The binder, an antibody Fv, covers a surface of loops and short strands on Pumpkin Fruit Chymotrypsin Inhibitor, where an extended stretch of exposed backbone lies among hydrophobic and charged side chains.

Target: MAEKSSWPELVGEDGEEAVKIIQQENPSLDVILMPRGQNWATLDCRPNRVRVFNDESGKVNSIPRIG

Starting Fv: VH: EVQLVESGGGLVQPGGSLRLSCAASGFTFSRYSMNWVRQAPGKGLEWVGEIESKSEGGTTHYAESVKGRFTISRDDSKNSLYLQMNSLKTEDTAVYYCARGHGLYDVITGEVYYEGPWGQGTTVTVSS VL: DIVMTQTPLSLSVTPGQPASISCKSSQSLVFLDFPTMLNWVLQKPGQSPQRLIYEASNRDSGVPDRFSGSGSGTDFTLKISRVEAEDVGVYYCMQTFLPITFGQGTKLEIK

Structure prediction before any mutation:
Amino acid sequence: MAEKSSWPELVGEDGEEAVKIIQQENPSLDVILMPRGQNWATLDCRPNRVRVFNDESGKVNSIPRIG
Amino acid sequence: EVQLVESGGGLVQPGGSLRLSCAASGFTFSRYSMNWVRQAPGKGLEWVGEIESKSEGGTTHYAESVKGRFTISRDDSKNSLYLQMNSLKTEDTAVYYCARGHGLYDVITGEVYYEGPWGQGTTVTVSS
Amino acid sequence: DIVMTQTPLSLSVTPGQPASISCKSSQSLVFLDFPTMLNWVLQKPGQSPQRLIYEASNRDSGVPDRFSGSGSGTDFTLKISRVEAEDVGVYYCMQTFLPITFGQGTKLEIK
């Protein structure tokens, strides 16, 4: 079975809750909640990292994905 | 213009300690990961380690050859990167470069800011 | 650790002639839909390293178009279409997954 690598269903959800969901689905991932309103990120890629971006109100504003 | 200036190199005996600094200017230092890379005399480049931005957790990563002996830290208020080197060995003799890590992108607009440059290096000599 | 292997380790070129440097990684440098995690770095004599190519094929700012990168997966090539005197130095391929690793370097000289 292919490993899940993105969470489009979490866009619009609360960022802290999204981190919990991703972590529960795959405990081995390094799930990072980005500061609210910060939309920039490094151009690197890590196979075990998921960065969760959120808007000023704490709602996920881009598809979380491994990388 | 982006500038990285290393300092703190010198002659030190095996088993000794030394702390290197890298002063950054010309960019928003706090947003970037930062790297240390070294080059032994007449040899190729060897990555030493990296420290992430605070917003990504501030985590450090090290090459196996230095793990447990070297510590990378940063002070975003001073735009400075540090390398604490303990239990130095003769094979740690090298020029040490700091380098700005990966570029940045905006996940909403797609705007990209590319990585670079490297500093001029500071020389560490570990010898009896 | 991902091992990066460069060939040749030394290259002597008549000015105006092409040069080609190969870099092979022990593992794929492509992950999902991300750009390829491979840079080319040049260290000119007496200078600090400078990036030439990022993401396998993109020239850095100010790099002449005679430099081109290609390849994917595990096999990569840096080409210089017409070598000039200013191109002398040591060329490194660099993979940017953690831990970051470099090839052994290829010394380019003018004959």

HC and LC denote the binder's heavy and light chains, each numbered sequentially. At the start, HC CDR3 runs along target Asn39 to Asp44, HC CDR2 meets target arginines, and LC CDR1 covers target Cys45, Pro47 and Ile66. All structures and binding outcomes here come from computation, and none has been measured.

## Step 1: HC 103 and 105

HC Gly103→Tyr/Tyr105→Asn is predicted to impair binding severely. In the parent sequence, these positions form backbone hydrogen bonds with target Leu43 and Ala41, respectively, and HC Tyr105 lies across target Ala41 to Leu43. The variant cannot be placed reliably, and neither mutation can be blamed alone.

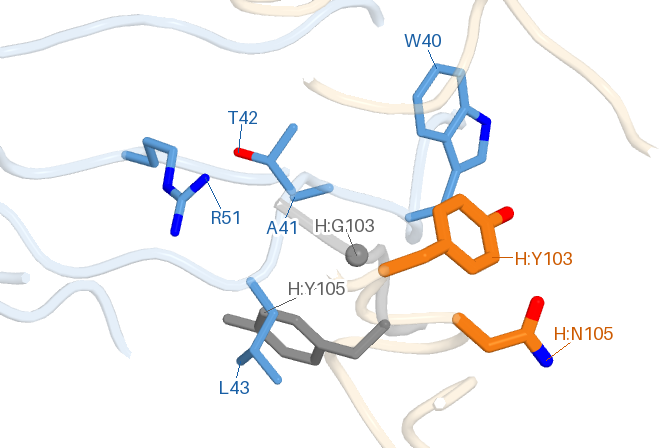
HC Gly103→Tyr/Tyr105→Asn, with old side chains in gray, new ones in orange, and target Trp40 to Leu43 and Arg51 in blue. Here and below, any dashes link polar atoms that lie close in one sampled model; some don't hold up in repeat predictions, and the text doesn't count them.

## Step 2: LC 31

With LC Phe31→Arg, the Fv is predicted to bind far more weakly. The original ring rests against target Cys45, Pro47 and Ile66, while the variant has no dependable binding geometry. A charged side chain probably suits this nonpolar patch poorly.

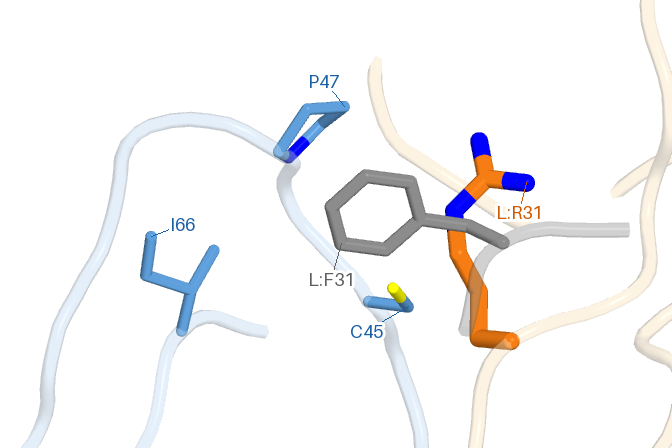
LC Phe31→Arg, overlaid on the parent's pose beside target Cys45, Pro47 and Ile66.

## Step 3: HC 102 and 103

HC His102→Arg/Gly103→Ala leaves predicted binding about the same and is not kept. The arginine adds a salt bridge to the existing contact with target Asp44, and the alanine adds packing against target Leu43. HC Glu56 loses its salt bridge to target Arg49, which may offset these gains.

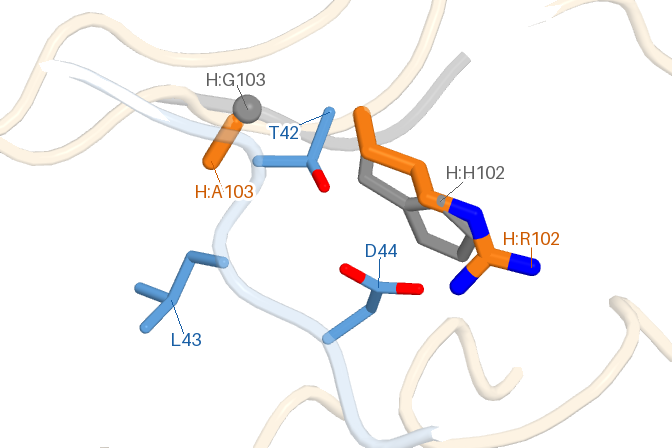
HC His102→Arg/Gly103→Ala beside target Thr42, Leu43 and Asp44.

## Step 4: HC 108

HC Ile108→Asn is predicted to be harmful. Isoleucine sits against target Asn39 and Asn61, whereas asparagine only grazes them. Losing that close fit is the likely cost.

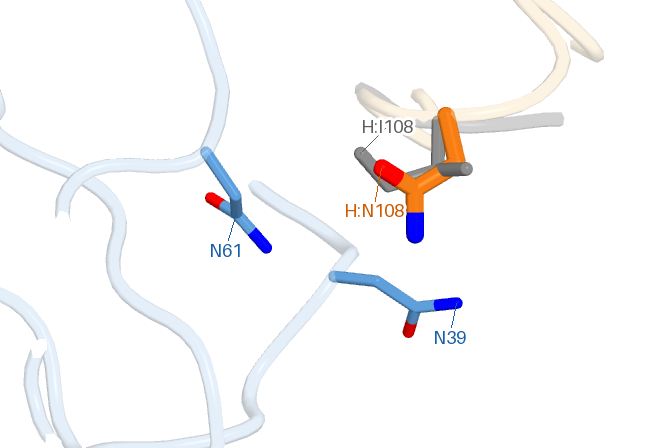
HC Ile108→Asn near target Asn39 and Asn61.

## Step 5: HC 106

The HC Asp106→Ile variant is predicted to bind much worse. Aspartate hardly reaches target Asn39 and Trp40, yet the variant yields no reliable complex. Direct contacts do not explain this, though the loop may need a small polar residue here.

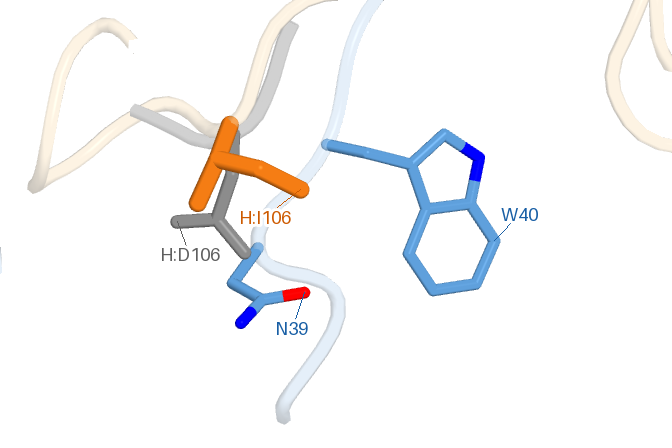
HC Asp106→Ile near target Asn39 and Trp40.

## Step 6: HC 103 and 105

HC Gly103→Asn/Tyr105→Ile is predicted to improve binding, and the variant becomes the parent sequence. Both backbone hydrogen bonds persist. Isoleucine gives up the tyrosine's packing against target Ala41 and Thr42 but stays on target Leu43, which HC Asn103 and Val112 now also touch. Fuller enclosure of that leucine may explain the gain, which belongs to the pair.

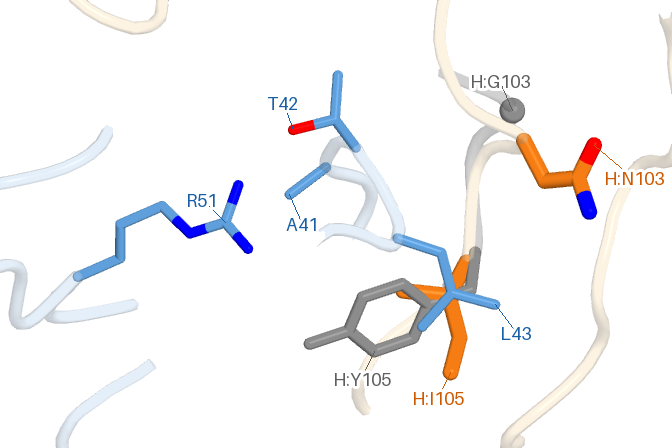
HC Gly103→Asn/Tyr105→Ile with target Ala41, Thr42, Leu43 and Arg51.

## Step 7: HC 33 and 116

With HC Ser33→Leu/Gly116→Ser, the Fv is predicted to bind more tightly, and both mutations carry forward. Leucine settles against target Thr42, which serine scarcely reaches, while HC 116 has no lasting target contact in either form. Nearby contacts shift, and HC Glu56 loses its salt bridge to target Arg49. Filling space beside target Thr42 plausibly helps, but neither mutation is tested alone.

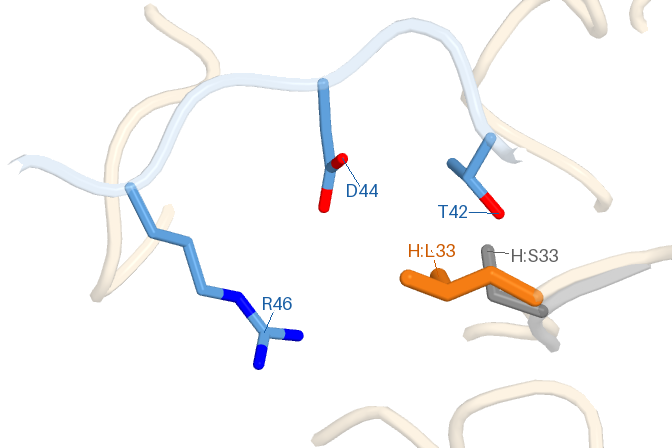
HC Ser33→Leu with target Thr42, Asp44 and Arg46.

## Step 8: HC 103

HC Asn103→Ala is predicted to impair binding, so asparagine stays. Alanine preserves both the backbone bond and the packing with target Leu43, but HC Leu33 and His102 lose contact with target Thr42. Asparagine may therefore help by positioning its neighbors.

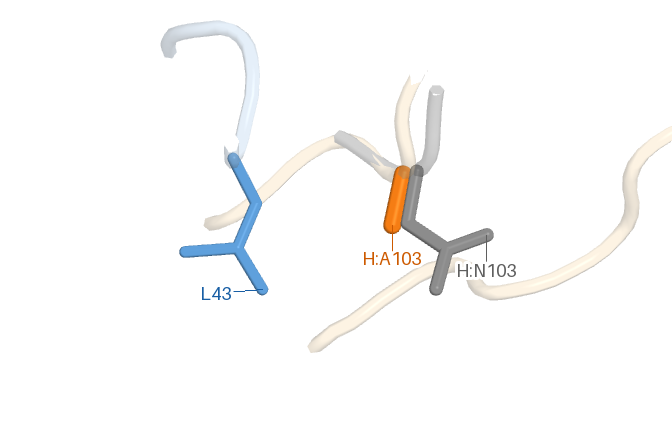
HC Asn103→Ala beside target Leu43.

## Step 9: HC 55

The HC Ser55→Arg variant is predicted to bind more weakly and is dropped. Arginine retains the contact with target Pro35 and the hydrogen bond to target Gln38, adding packing against the latter. However, HC Glu50 now lies close to target Asp44, and repulsion between these acids may outweigh the extra contact.

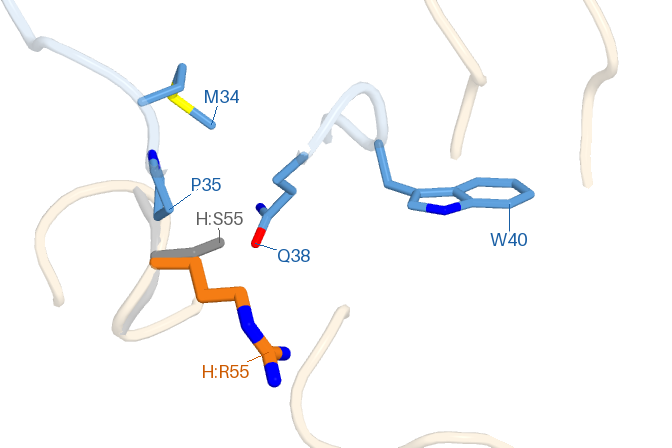
HC Ser55→Arg with target Met34, Pro35, Gln38 and Trp40.

## Step 10: HC 101

HC Gly101→Leu is predicted to be helpful and joins the parent sequence. Neither residue touches the target consistently, so contacts offer no explanation. Replacing a flexible glycine might steady the base of HC CDR3.

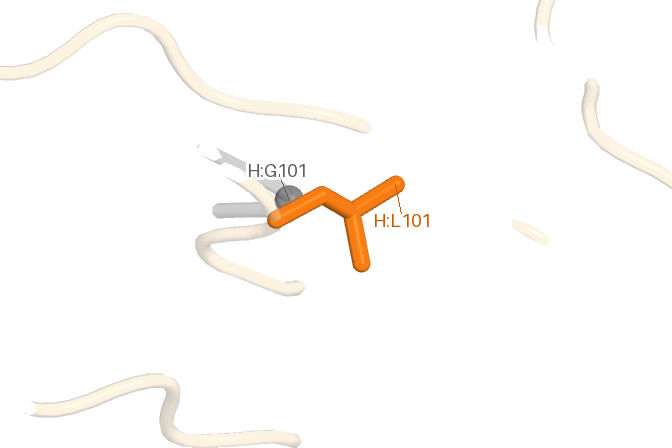
HC Gly101→Leu, with no target residue close enough to draw.

## Step 11: HC 112

HC Val112→Phe is predicted to be harmless but brings no gain, so valine remains. Both side chains lean on target Leu43, suggesting that the smaller one already supplies enough hydrophobic surface.

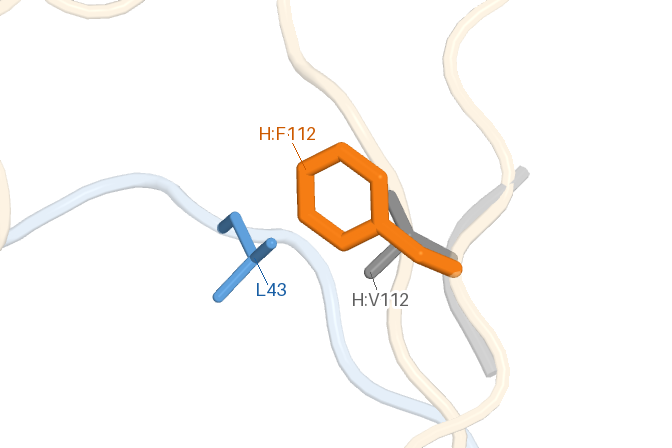
HC Val112→Phe beside target Leu43.

## Step 12: HC 104 and 107

Predicted binding holds roughly steady with HC Leu104→Asp/Val107→Ile, and the parent sequence stands. Aspartate gives up the leucine's packing against target Trp40 and Ala41. Isoleucine, like valine, bonds to the backbone of target Asn39 and touches target Phe53. Either the lost packing matters little or the mutations compensate for each other.

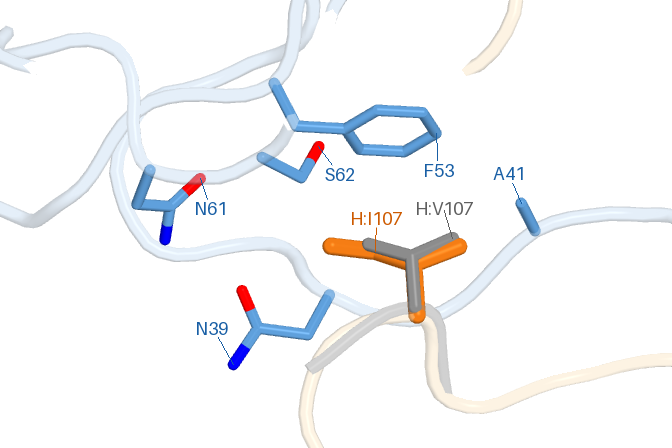
HC Val107→Ile with target Asn39, Ala41, Phe53, Asn61 and Ser62.

## Step 13: HC 106 and 108

HC Asp106→Thr/Ile108→His is predicted to be neutral and is not adopted. Threonine, small and polar like aspartate, stays at the fringe of target Asn39 and Trp40. Histidine loses the packing with target Asn39 but still touches target Asn61 and hydrogen bonds to its backbone, perhaps an even trade.

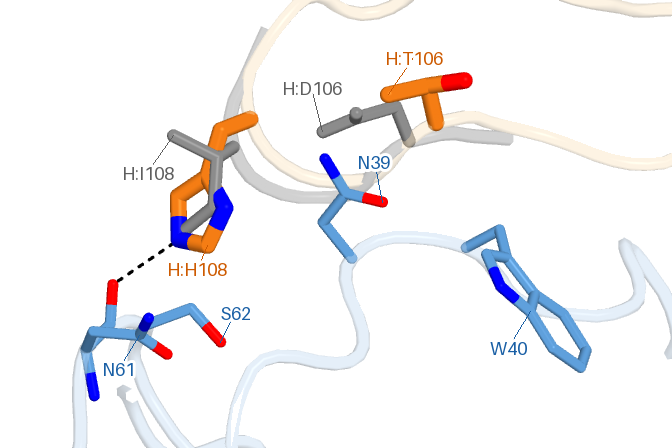
HC Asp106→Thr/Ile108→His with target Asn39, Trp40, Asn61 and Ser62.

## Step 14: HC 31 and 103

With HC Arg31→Val/Asn103→Tyr, the Fv is predicted to bind worse, and the pair is discarded. Valine lacks the long arginine's contact with target Trp40, while tyrosine maintains the backbone bond and packing with target Leu43. The cost could come from the lost contact, the bulkier ring, or both.

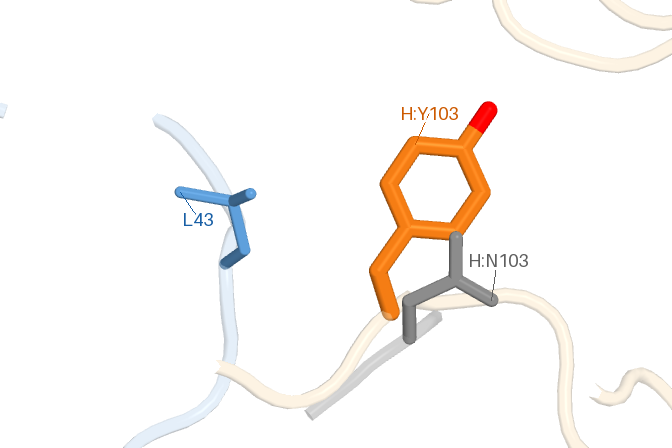
HC Asn103→Tyr beside target Leu43.

## Step 15: HC 56 and 113

HC Glu56→Gly/Tyr113→Trp has little predicted effect and is not kept. Glycine forfeits packing, hydrogen bonds to target Thr42 and a salt bridge to target Arg51, while HC 113 loses a marginal contact with target Trp40. A new salt bridge between HC Glu52 and target Arg49 may compensate, but HC Glu50 also loses its bridge to target Arg46, so contacts do not fully explain the tolerance.

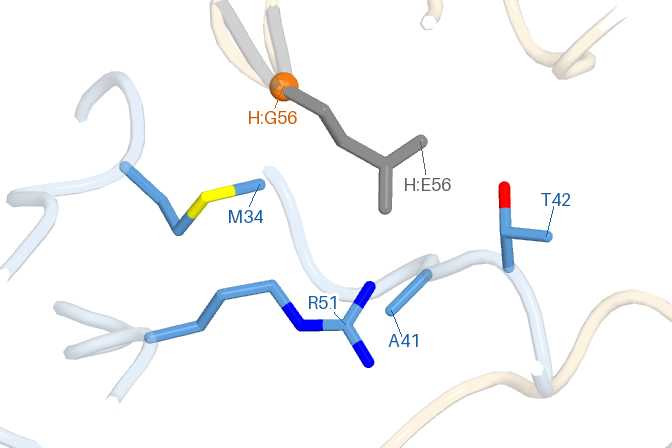
HC Glu56→Gly with target Met34, Ala41, Thr42 and Arg51.

## Step 16: HC 55 and LC 32

The HC Ser55→Phe/LC Leu32→Pro variant is predicted to bind about as well as the parent sequence, which stays. Phenylalanine extends the contact from target Pro35 to Gln38. Proline loses touch with target Ser5, and LC Asp33 and Phe34 release target Arg65. These changes may cancel.

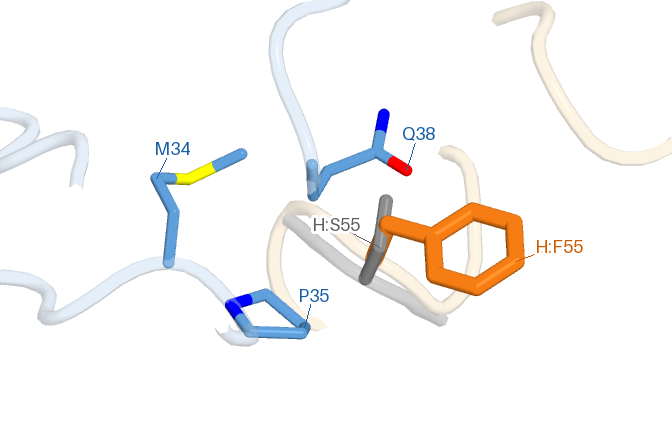
HC Ser55→Phe near target Met34, Pro35 and Gln38.

## Step 17: LC 32

LC Leu32→Gly is predicted to be harmless, with no gain to carry forward. Removing the side chain ends its contact with target Ser5, which apparently contributes little.

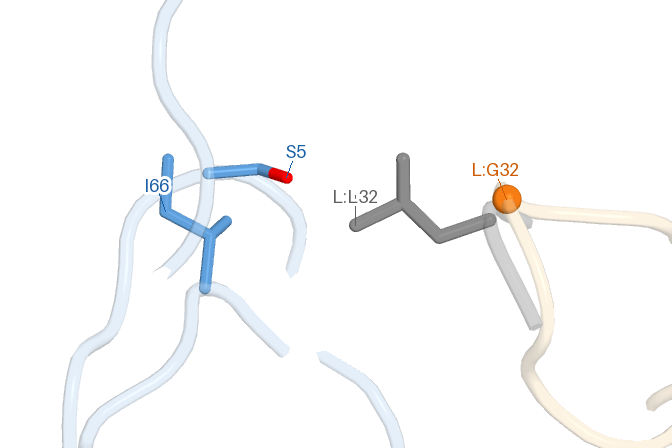
LC Leu32→Gly near target Ser5 and Ile66.

## Step 18: HC 106

HC Asp106→Ser is predicted neither to improve nor to impair binding, and aspartate stays. Both residues only brush target Asn39 and Trp40. Taken with the threonine and isoleucine variants, this suggests that a small polar side chain matters more here than a negative charge.

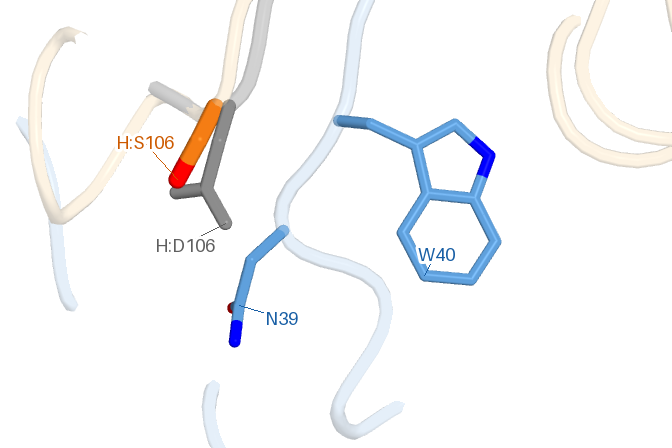
HC Asp106→Ser near target Asn39 and Trp40.

## The resulting design

The best design is the parent sequence established in step 10, carrying HC Ser33→Leu/Gly101→Leu/Gly103→Asn/Tyr105→Ile/Gly116→Ser and an unchanged LC. It is predicted to bind far better than the starting Fv.

Final Fv: VH: EVQLVESGGGLVQPGGSLRLSCAASGFTFSRYLMNWVRQAPGKGLEWVGEIESKSEGGTTHYAESVKGRFTISRDDSKNSLYLQMNSLKTEDTAVYYCARLHNLIDVITGEVYYESPWGQGTTVTVSS VL: DIVMTQTPLSLSVTPGQPASISCKSSQSLVFLDFPTMLNWVLQKPGQSPQRLIYEASNRDSGVPDRFSGSGSGTDFTLKISRVEAEDVGVYYCMQTFLPITFGQGTKLEIK

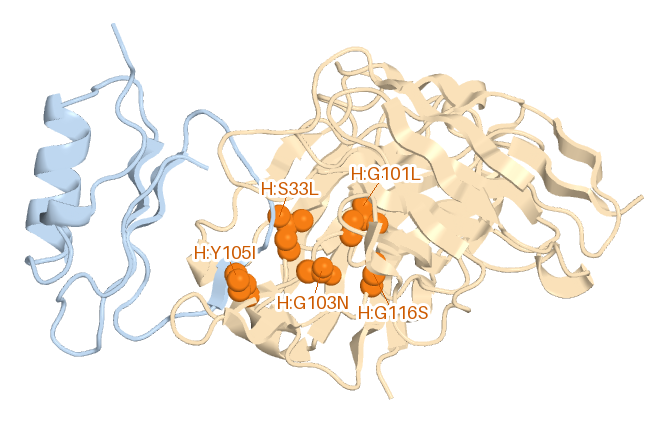
The final complex, with the target in pale blue, the binder in pale orange, and side chains that differ from the start as orange spheres.

## What this target wants

The predictions favor an HC CDR3 whose positions 103, 105 and 107 pair with the backbone of target Leu43, Ala41 and Asn39. They prefer HC Asn103 together with Ile105, surrounding target Leu43 alongside a hydrophobic residue at HC 112. HC 108 appears to need a side chain that stays against target Asn61, as isoleucine and histidine do. Leucine is favored at HC 101, away from the target, and at HC 33 over target Thr42, although the latter is introduced only together with HC Ser116.

Around this core, the favored design keeps LC Phe31 on the nonpolar patch of target Cys45, Pro47 and Ile66, and HC glutamates facing target arginines. HC 56, HC 104 and LC 32 appear permissive. The predictions argue against arginine at LC 31 or HC 55, isoleucine in place of a small polar residue at HC 106, asparagine at HC 108, and trimming HC Asn103 to alanine. They also disfavor both combinations that put tyrosine at HC 103.